# A minibinder for a Coemansia serine hydrolase domain-containing protein

The surface we are covering is a largely hydrophobic patch of strands and helix, bordered by charged residues, on a serine hydrolase domain-containing protein from Coemansia. Our 75-residue binder pairs its second strand with a target strand and lays its second helix alongside.

The target: MSSKLRVLCLHGYTQTAQKFRERTGPFRRSLKNDLDFCFITAPHAATEFDSGNAWWNRVPDSDPRRIWAEVQVSLDLISRVLREEGPFDGILGFSQGAGMAAIAMAMLPEMRMGFAILVAGFMPDMKEFTSSIERSRISVPALVVVGEKDEIVPAIRGKLLAQEAFTQGRALSAV

The starting binder: MIKIELEERDDGFVIYVQFNDDDEEVNKEALKEVLNEVSRFKPGRVQEFIKAFVKYLLKFGFRALFDDDDDDDFR

Computed backbone of the complex, before any changes:
């Protein structure tokens, strides 16, 4: 008999805590005896849409310093949630939220997640940012899920996220 | 094409799964193989959570989290 695992959930671009909670309804119902989910809304309004939120906004030719500043605000929010709502056993991220989860795990010293699930995620495009994540190398159990023909988040970006953000290991392939 | 890569680590593991968007039966067989691999990991709550998430994908399909077009435009 053990308490439920607590999982911090990070939504995708233009979503919110409420929308991500709604989309995960079937998953949450099938696991309600095992898991307790904490959904949070990213701090920035999505600049391309009338509603929804973002961990960072990306436009063509964006100043990398602006993107970095927006990510820092998102890190500050996540740090506060860890202090006020924690502890958490794991993190679940979707799309931009999977990238944000990787950034948070690499950069927040108090982030003590026991596992990660990253769905359709990607590394941020910024060299300064990705170099910092690559050097950090996170060592937790992880499940990374991508679609082979995902035109918006190509599978190679999700695979690079798994290889760049987490420690190296021996790979098995199945065809 | 389905690709499954397991990376053993000193204090953990990474499972990478690449699904075939066009063939749910191949995806189901790949997920069953992932369950077999996860069953070899250290027993514990983390193992059980990962197994439950994989079983969720088996039951509802890989695309369950990608509902409608709004998110696809800006991922």
């Amino acid at each position: 008999m053990s308490s439920k695992l607590r999982v911090l959930c990070l939504h995708g671009y233009t979503q919110t805590a409420q929308k991500f909670r709604e989309r995960t309804g079937p998953f949450r119902r099938s696991l309600k005896n095992d898991l307790d989910f904490c959904f949070i809304t990213a701090p920035h309004a999505a600049t391309e849409f009338d509603s929804g939120n973002a961990w960072w906004n990306r436009v063509p030719d964006s100043d990398p310093r602006r993107i970095w500043a927006e990510v820092q605000v998102s890190l500050d929010l996540i740090s506060r949630v860890l202090r006020e709502e924690g502890p958490f056993d794991g993190i679940l991220g979707f799309s931009q939220g999977a990238g944000m989860a990787a950034i948070a795990m690499a950069m927040l010293p108090e982030m003590r997640m026991g596992f990660a699930i990253l769905v359709a995620g990607f590394m941020p495009d910024m060299k300064e940012f990705t170099s910092s994540i690559e050097r950090s190398r996170i060592s937790v159990p992880a499940l990374v899920v991508v679609g082979e023909k995902d035109e918006i988040v190509p599978a190679i970006r999700g695979k690079l996220l798994a290889q760049e953000a987490f420690t190296q290991g021996r790979a098995l392939s199945a065809v | 094409m389905i690709k499954i890569e397991l990376e053993e680590r000193d204090d953990g593991f990474v499972i990478y799964v690449q699904f075939n968007d066009d063939d749910e039966e191949v995806n189901k067989e790949a997920l069953k193989e992932v369950l077999n691999e996860v069953s070899r990991f250290k027993p514990g709550r983390v193992q059980e959570f990962i197994k439950a998430f994989v079983k969720y994908l088996l039951k509802f399909g890989f695309r369950a989290l990608f509902d409608d077009d709004d998110d696809d435009d800006f991922r």

Every structure and outcome here is computed, and none comes from an assay. We mutate only the binder, comparing each mutant with the best design so far.

## I50F/D70E

The binder's Ile50, in helix 2, grazes target Pro141, while Asp70 forms a salt bridge with target Lys19. The mutant ranks far higher, so we keep both mutations. Phe50 settles against the target's Phe115, Ile117, Pro141, Ala142 and Leu143; Glu70 loses the bridge. The ring probably fills vacant hydrophobic space, though neither mutation is tested alone.

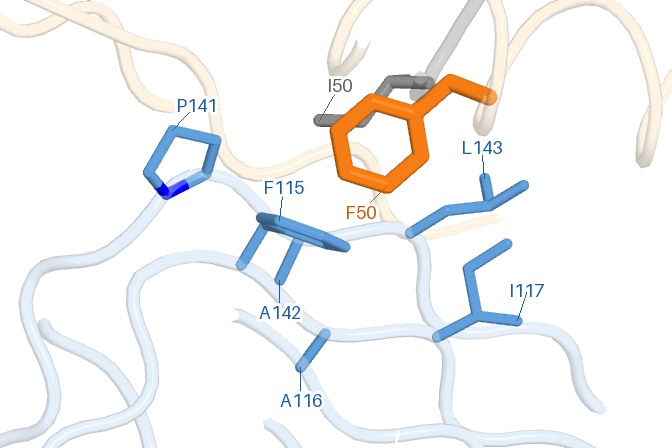
I50F beside Phe115, Ile117, Pro141 and Leu143, with the old side chain gray, the new one orange and target residues blue. These views use one predicted model apiece and draw its polar contacts as dashes; some don't hold up in repeat predictions, and the text doesn't count them.

## E7A/R45L/F74A

Binder Glu7 brushes target Phe166, and Phe74 has no steady partner. Arg45, in helix 2, hydrogen-bonds to the target's Ser3 backbone and meets Leu5 and Asp34. Predicted affinity falls. Both alanines find contacts, but Leu45 retains only Leu5, so losing arginine's polar tip may contribute.

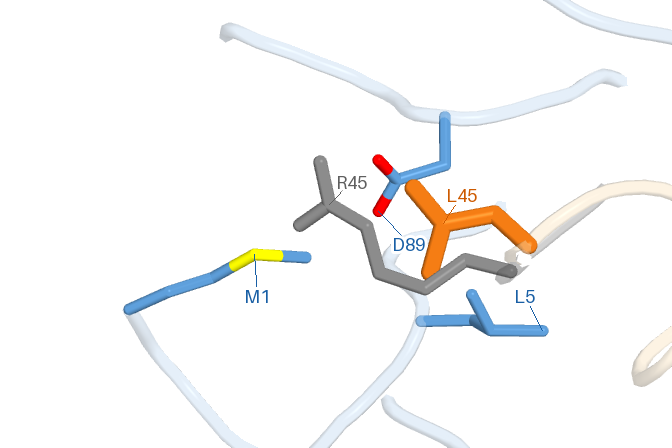
R45L near target Met1, Leu5 and Asp89, with the old binder overlaid on the new pose.

## K3D/E7S/F62Y

Binder Lys3 has no regular contact, Glu7 skims target Phe166, and loop residue Phe62 covers target Val145 through Gly147. This trio is predicted to destabilize the complex greatly. Yet Asp3 gains a salt bridge to target Lys159, and Tyr62 a hydrogen bond to Gly147's backbone. These contacts don't explain the drop.

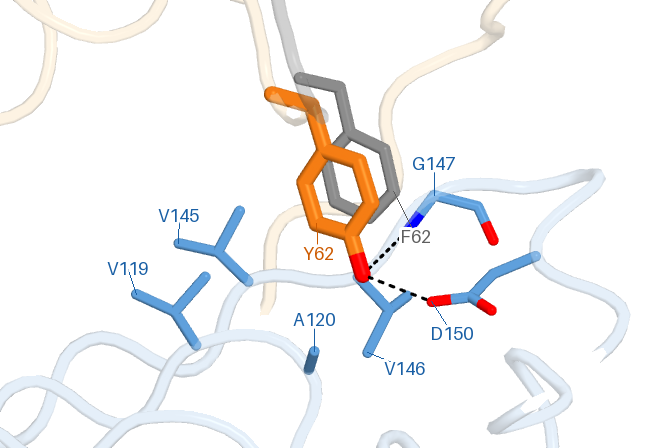
F62Y with target Val119, Val145, Val146 and Gly147.

## Y16V

The binder's Tyr16, on the pairing strand, rests against target Val144. We expect a much weaker binder from this mutant. Val16 hardly reaches Val144, Lys159 or Ala162 on the target. Valine suits strands, but seems too short here.

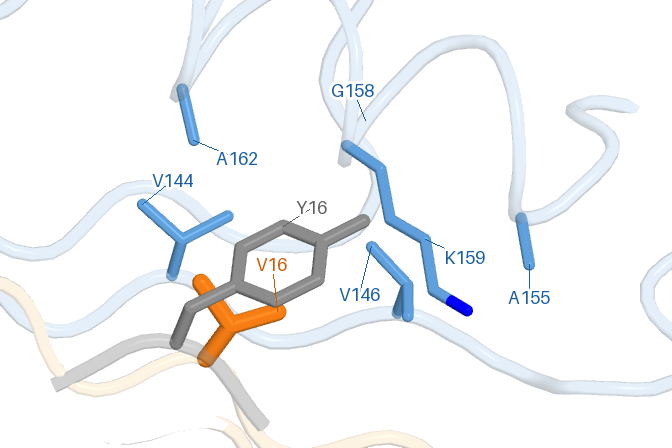
Y16V with target Val144, Lys159 and Ala162.

## E7A/N20H

Binder Glu7 and Asn20 lightly touch target Phe166 and Glu148, respectively. The mutant ranks far lower. His20 leans on Glu148, but the pose shifts, and binder Phe49 loses target Val7 and Phe37. That disturbed packing may be the cost.

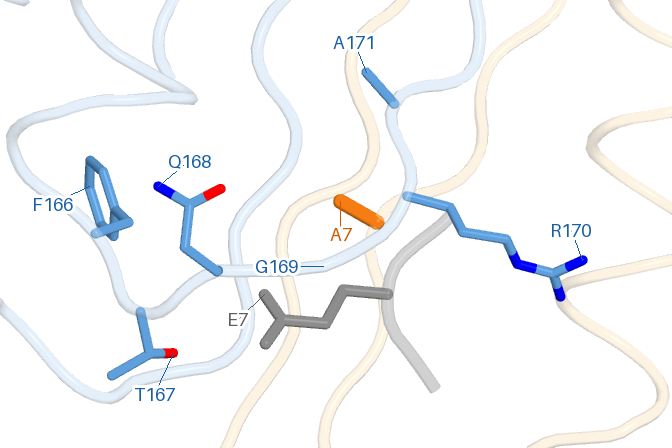
E7A beside the target stretch from Phe166 to Ala171.

## R9V

The binder's Arg9, in the loop between its strands, only grazes target Ile138 and Ser139. Valine is predicted to stabilize the complex, and we carry it forward. Val9 nestles against the target's Ser139, Val140 and Pro141. A compact nonpolar group apparently fits this loop better than a long, charged one.

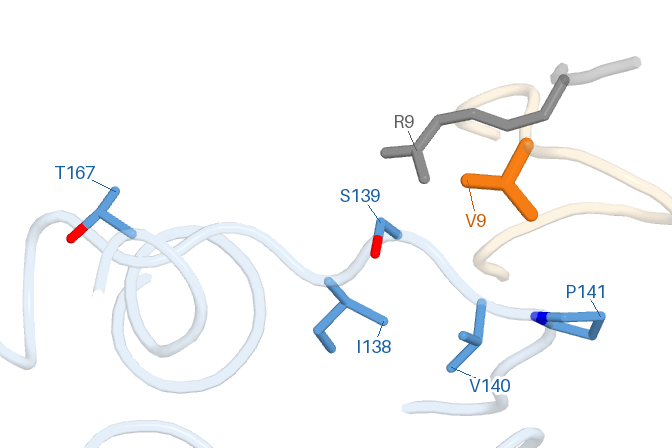
R9V with target Ser139, Val140 and Pro141.

## E7Y

Glu7, on the binder's first strand, now brushes target Arg137. With tyrosine, predicted affinity falls sharply. Tyr7 hydrogen-bonds to target Gln163, but binder Arg45 loses target Asp34, and Phe49 loses Val7 and Phe37. A local gain may be costing contacts elsewhere.

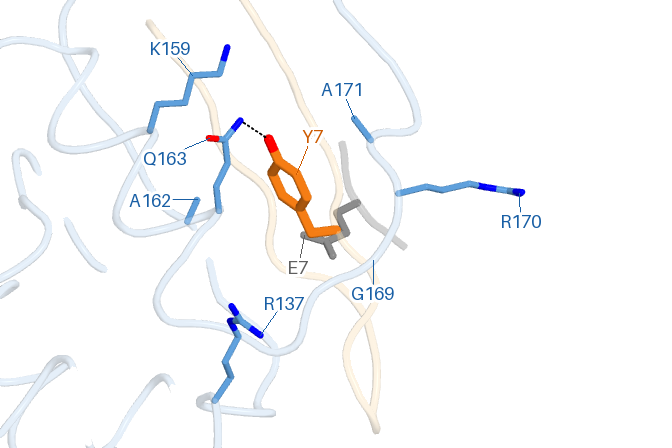
E7Y with target Arg137, Gln163 and Ala171.

## F13Y

Binder Phe13 pairs with target Ala142 through its backbone. The score is essentially unchanged, and we keep phenylalanine. Tyr13 makes the same backbone bond, and its hydroxyl presumably has nothing on the target to reach.

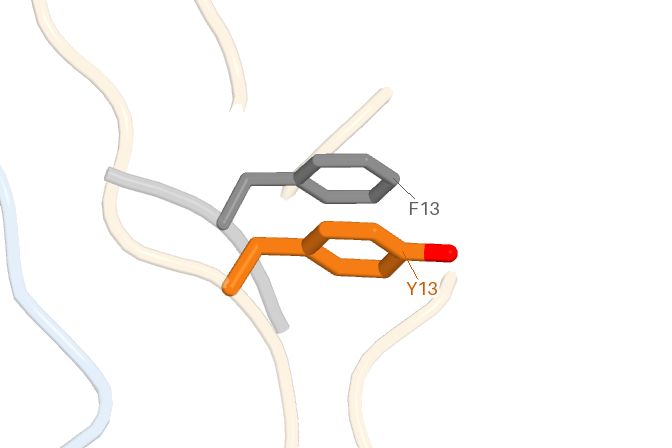
F13Y, with no target residue near enough to draw.

## E7Y/D11N/I15V

Binder Glu7 skims target Arg137, Asp11 meets Pro141, and Ile15 pairs with Ala142 and Val144 while touching Leu143. By the score, the mutant is far inferior. Asn11 and Val15 keep those partners, while Tyr7 lies against target Leu161 and Phe166. Having been costly alone, E7Y is the natural suspect.

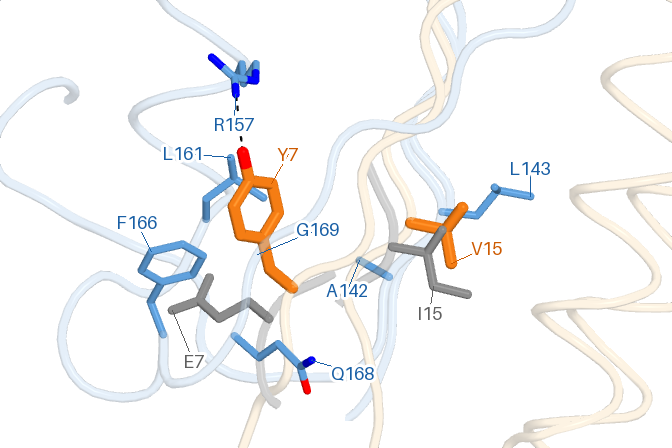
E7Y and I15V with target Ala142, Leu143, Leu161 and Phe166.

## Q18M/F19R/F41N

Binder Gln18 contacts target Val146 and Glu148. Phe19 bonds to their backbones and covers Val145, while Phe41 touches target Pro141. The mutant ranks far lower, and its placement is too uncertain to read contacts. Trading hydrophobic rings for polar groups plausibly undermines the packing.

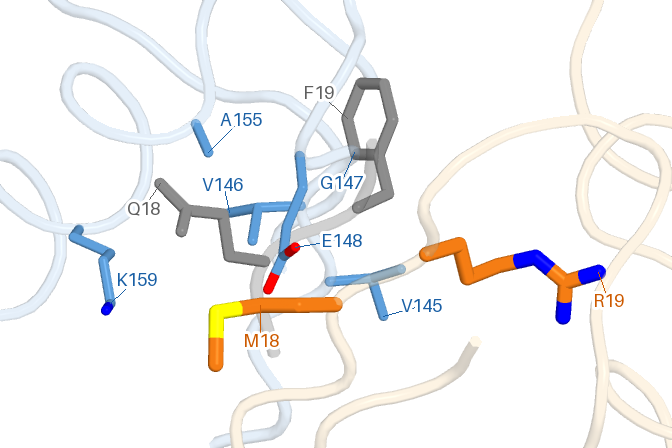
F19R and Q18M near target Val145, Val146 and Glu148.

## I4V/Q18R/F19L

Binder Ile4 has no lasting contact, while Gln18 and Phe19 end the pairing strand along target Val145 through Glu148. Predicted affinity rises, and all three mutations join the best design so far. Val4 stays unengaged, Arg18 meets Glu148, and Leu19 preserves the backbone bonds and Val145 contact. Arginine may suit its acidic neighbour, although no salt bridge appears and the credit can't be divided.

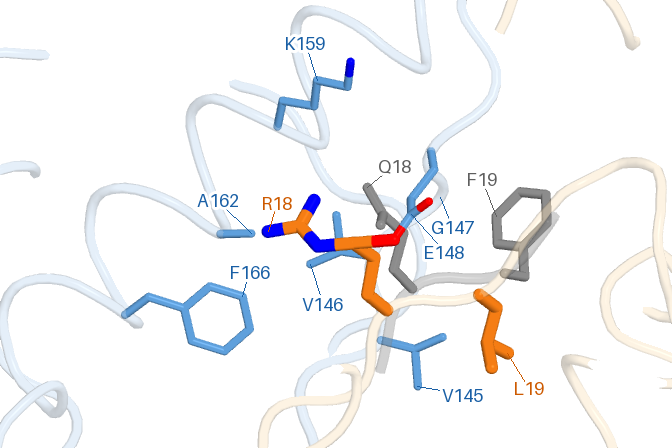
F19L and Q18R with target Val145, Val146 and Glu148.

## V54N/F60L/D73R

In the binder, Val54 grazes target Leu143, Phe60 rests on Pro26, and Asp73 brushes Ile152. This mutant is expected to bind much more weakly. No reliable pose emerges, so we can only suspect that helix 2 suffers from losing hydrophobic bulk at 54 and 60.

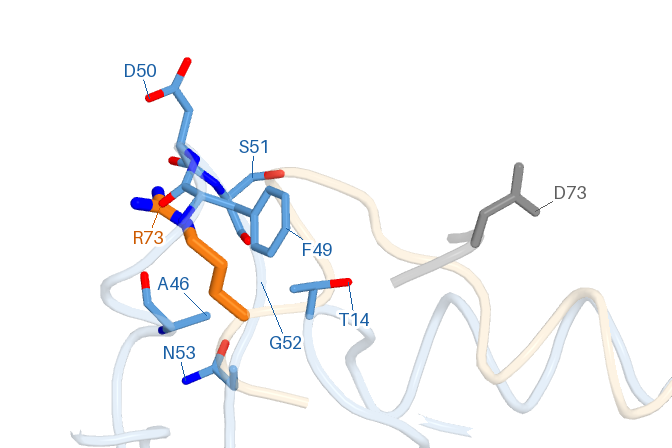
D73R near target Thr14, Phe49 and Asp50, with the mutant overlaid on the earlier pose.

## D21W/R45K/F49Y

Binder Asp21 touches target Lys149, and Arg45 holds Ser3, Leu5 and Asp34. Phe49 sits among the target's Val7, Phe27, Leu35, Phe37, Phe115 and Ile117. The mutant is inferior by the score. Trp21 scarcely reaches Lys149, Lys45 has no steady partner, and Tyr49 moves toward target Leu31 and Asp34. The hydrophobic pocket may disfavor a hydroxyl, but any of these changes could matter.

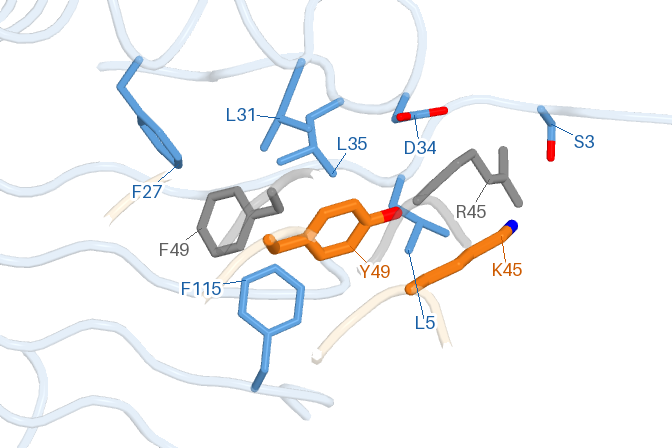
F49Y and R45K with target Ser3, Leu5, Leu31, Asp34 and Phe115.

## L6I/E8D/F62L

Binder Leu6 and Glu8 lack steady contacts, while Phe62 covers target Val145 and Gly147. The ranking hardly moves, and we keep none of these mutations. Ile6 and Asp8 remain unengaged, and Leu62 merely skims target Val119. The ring at 62 therefore looks dispensable.

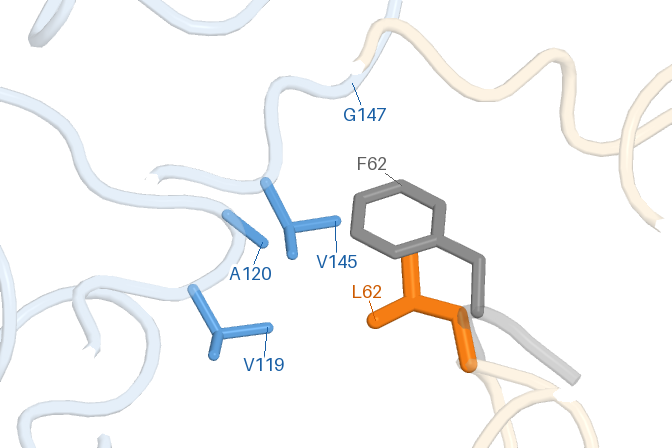
F62L with target Val119, Val145 and Gly147.

## E7L/D71F

Binder Glu7 now forms a salt bridge with target Arg137, and Asp71 has no regular partner. The mutant ranks lower. Leu7 lies against target Thr167 and Arg170, and Phe71 grazes Asp150. The new contacts may not repay the lost charge pair.

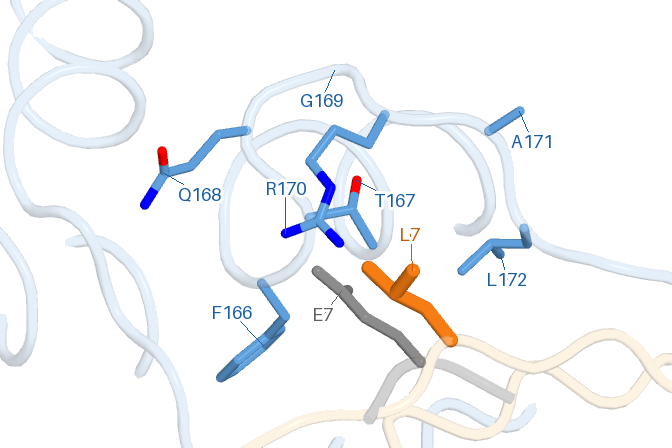
E7L with target Thr167, Arg170 and Leu172.

## D11P/F66M/D68E

In the binder's loops, Asp11 meets target Pro141, Phe66 meets Phe94, and Asp68 brushes Arg23. Predicted affinity falls steeply. The replacements keep those partners, but binder Glu7 loses target Arg137, and Leu65 loses Phe20. Proline might distort the turn between the strands, though the cause isn't isolated.

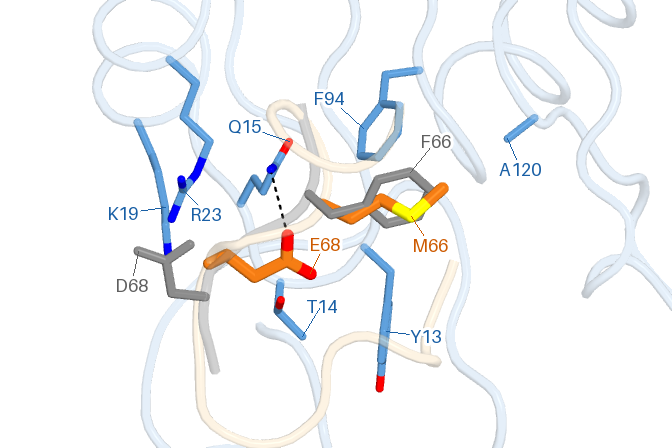
F66M and D68E with target Lys19, Arg23 and Phe94.

## What this target wants

Our best design carries I4V/R9V/Q18R/F19L/I50F/D70E and ranks far above the start, with a confidently predicted interface.

Its sequence: MIKVELEEVDDGFVIYVRLNDDDEEVNKEALKEVLNEVSRFKPGRVQEFFKAFVKYLLKFGFRALFDDDEDDDFR

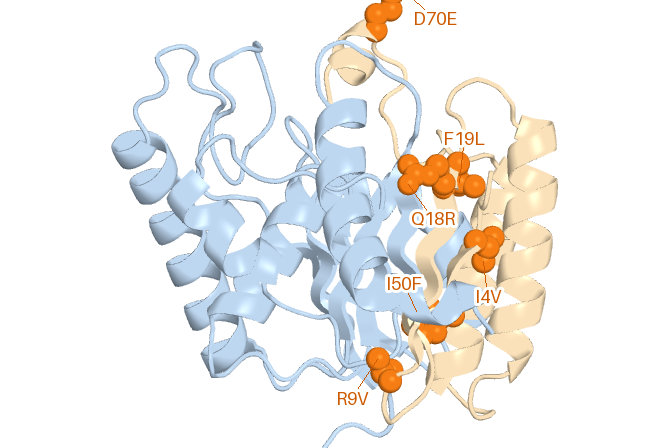
The final complex, target pale blue and binder pale orange, with side chains that differ from the start as orange spheres.

The predictions favor a binder strand, residues 13 to 19, paired with the target's backbone from Ala142 to Glu148. Tyrosine is preferred to valine at 16, and leucine suffices at 19. Beside that strand, phenylalanines at binder positions 49, 50 and 53 cover the hydrophobic patch around target Phe27, Phe115 and Ile117. A compact valine at 9 suits the target loop ending at Pro141.

At the rim, the favored design keeps Arg45 by target Ser3 and Asp34, and Glu7 by target Arg137. Every mutant changing either ranks lower, although only E7Y is tested alone. The predictions also caution against polar replacements for the binder's hydrophobic contact residues, with the caveat that those come in combinations. And judge each new contact by what happens to the rest of the interface: a mutant can gain a hydrogen bond and still rank far lower.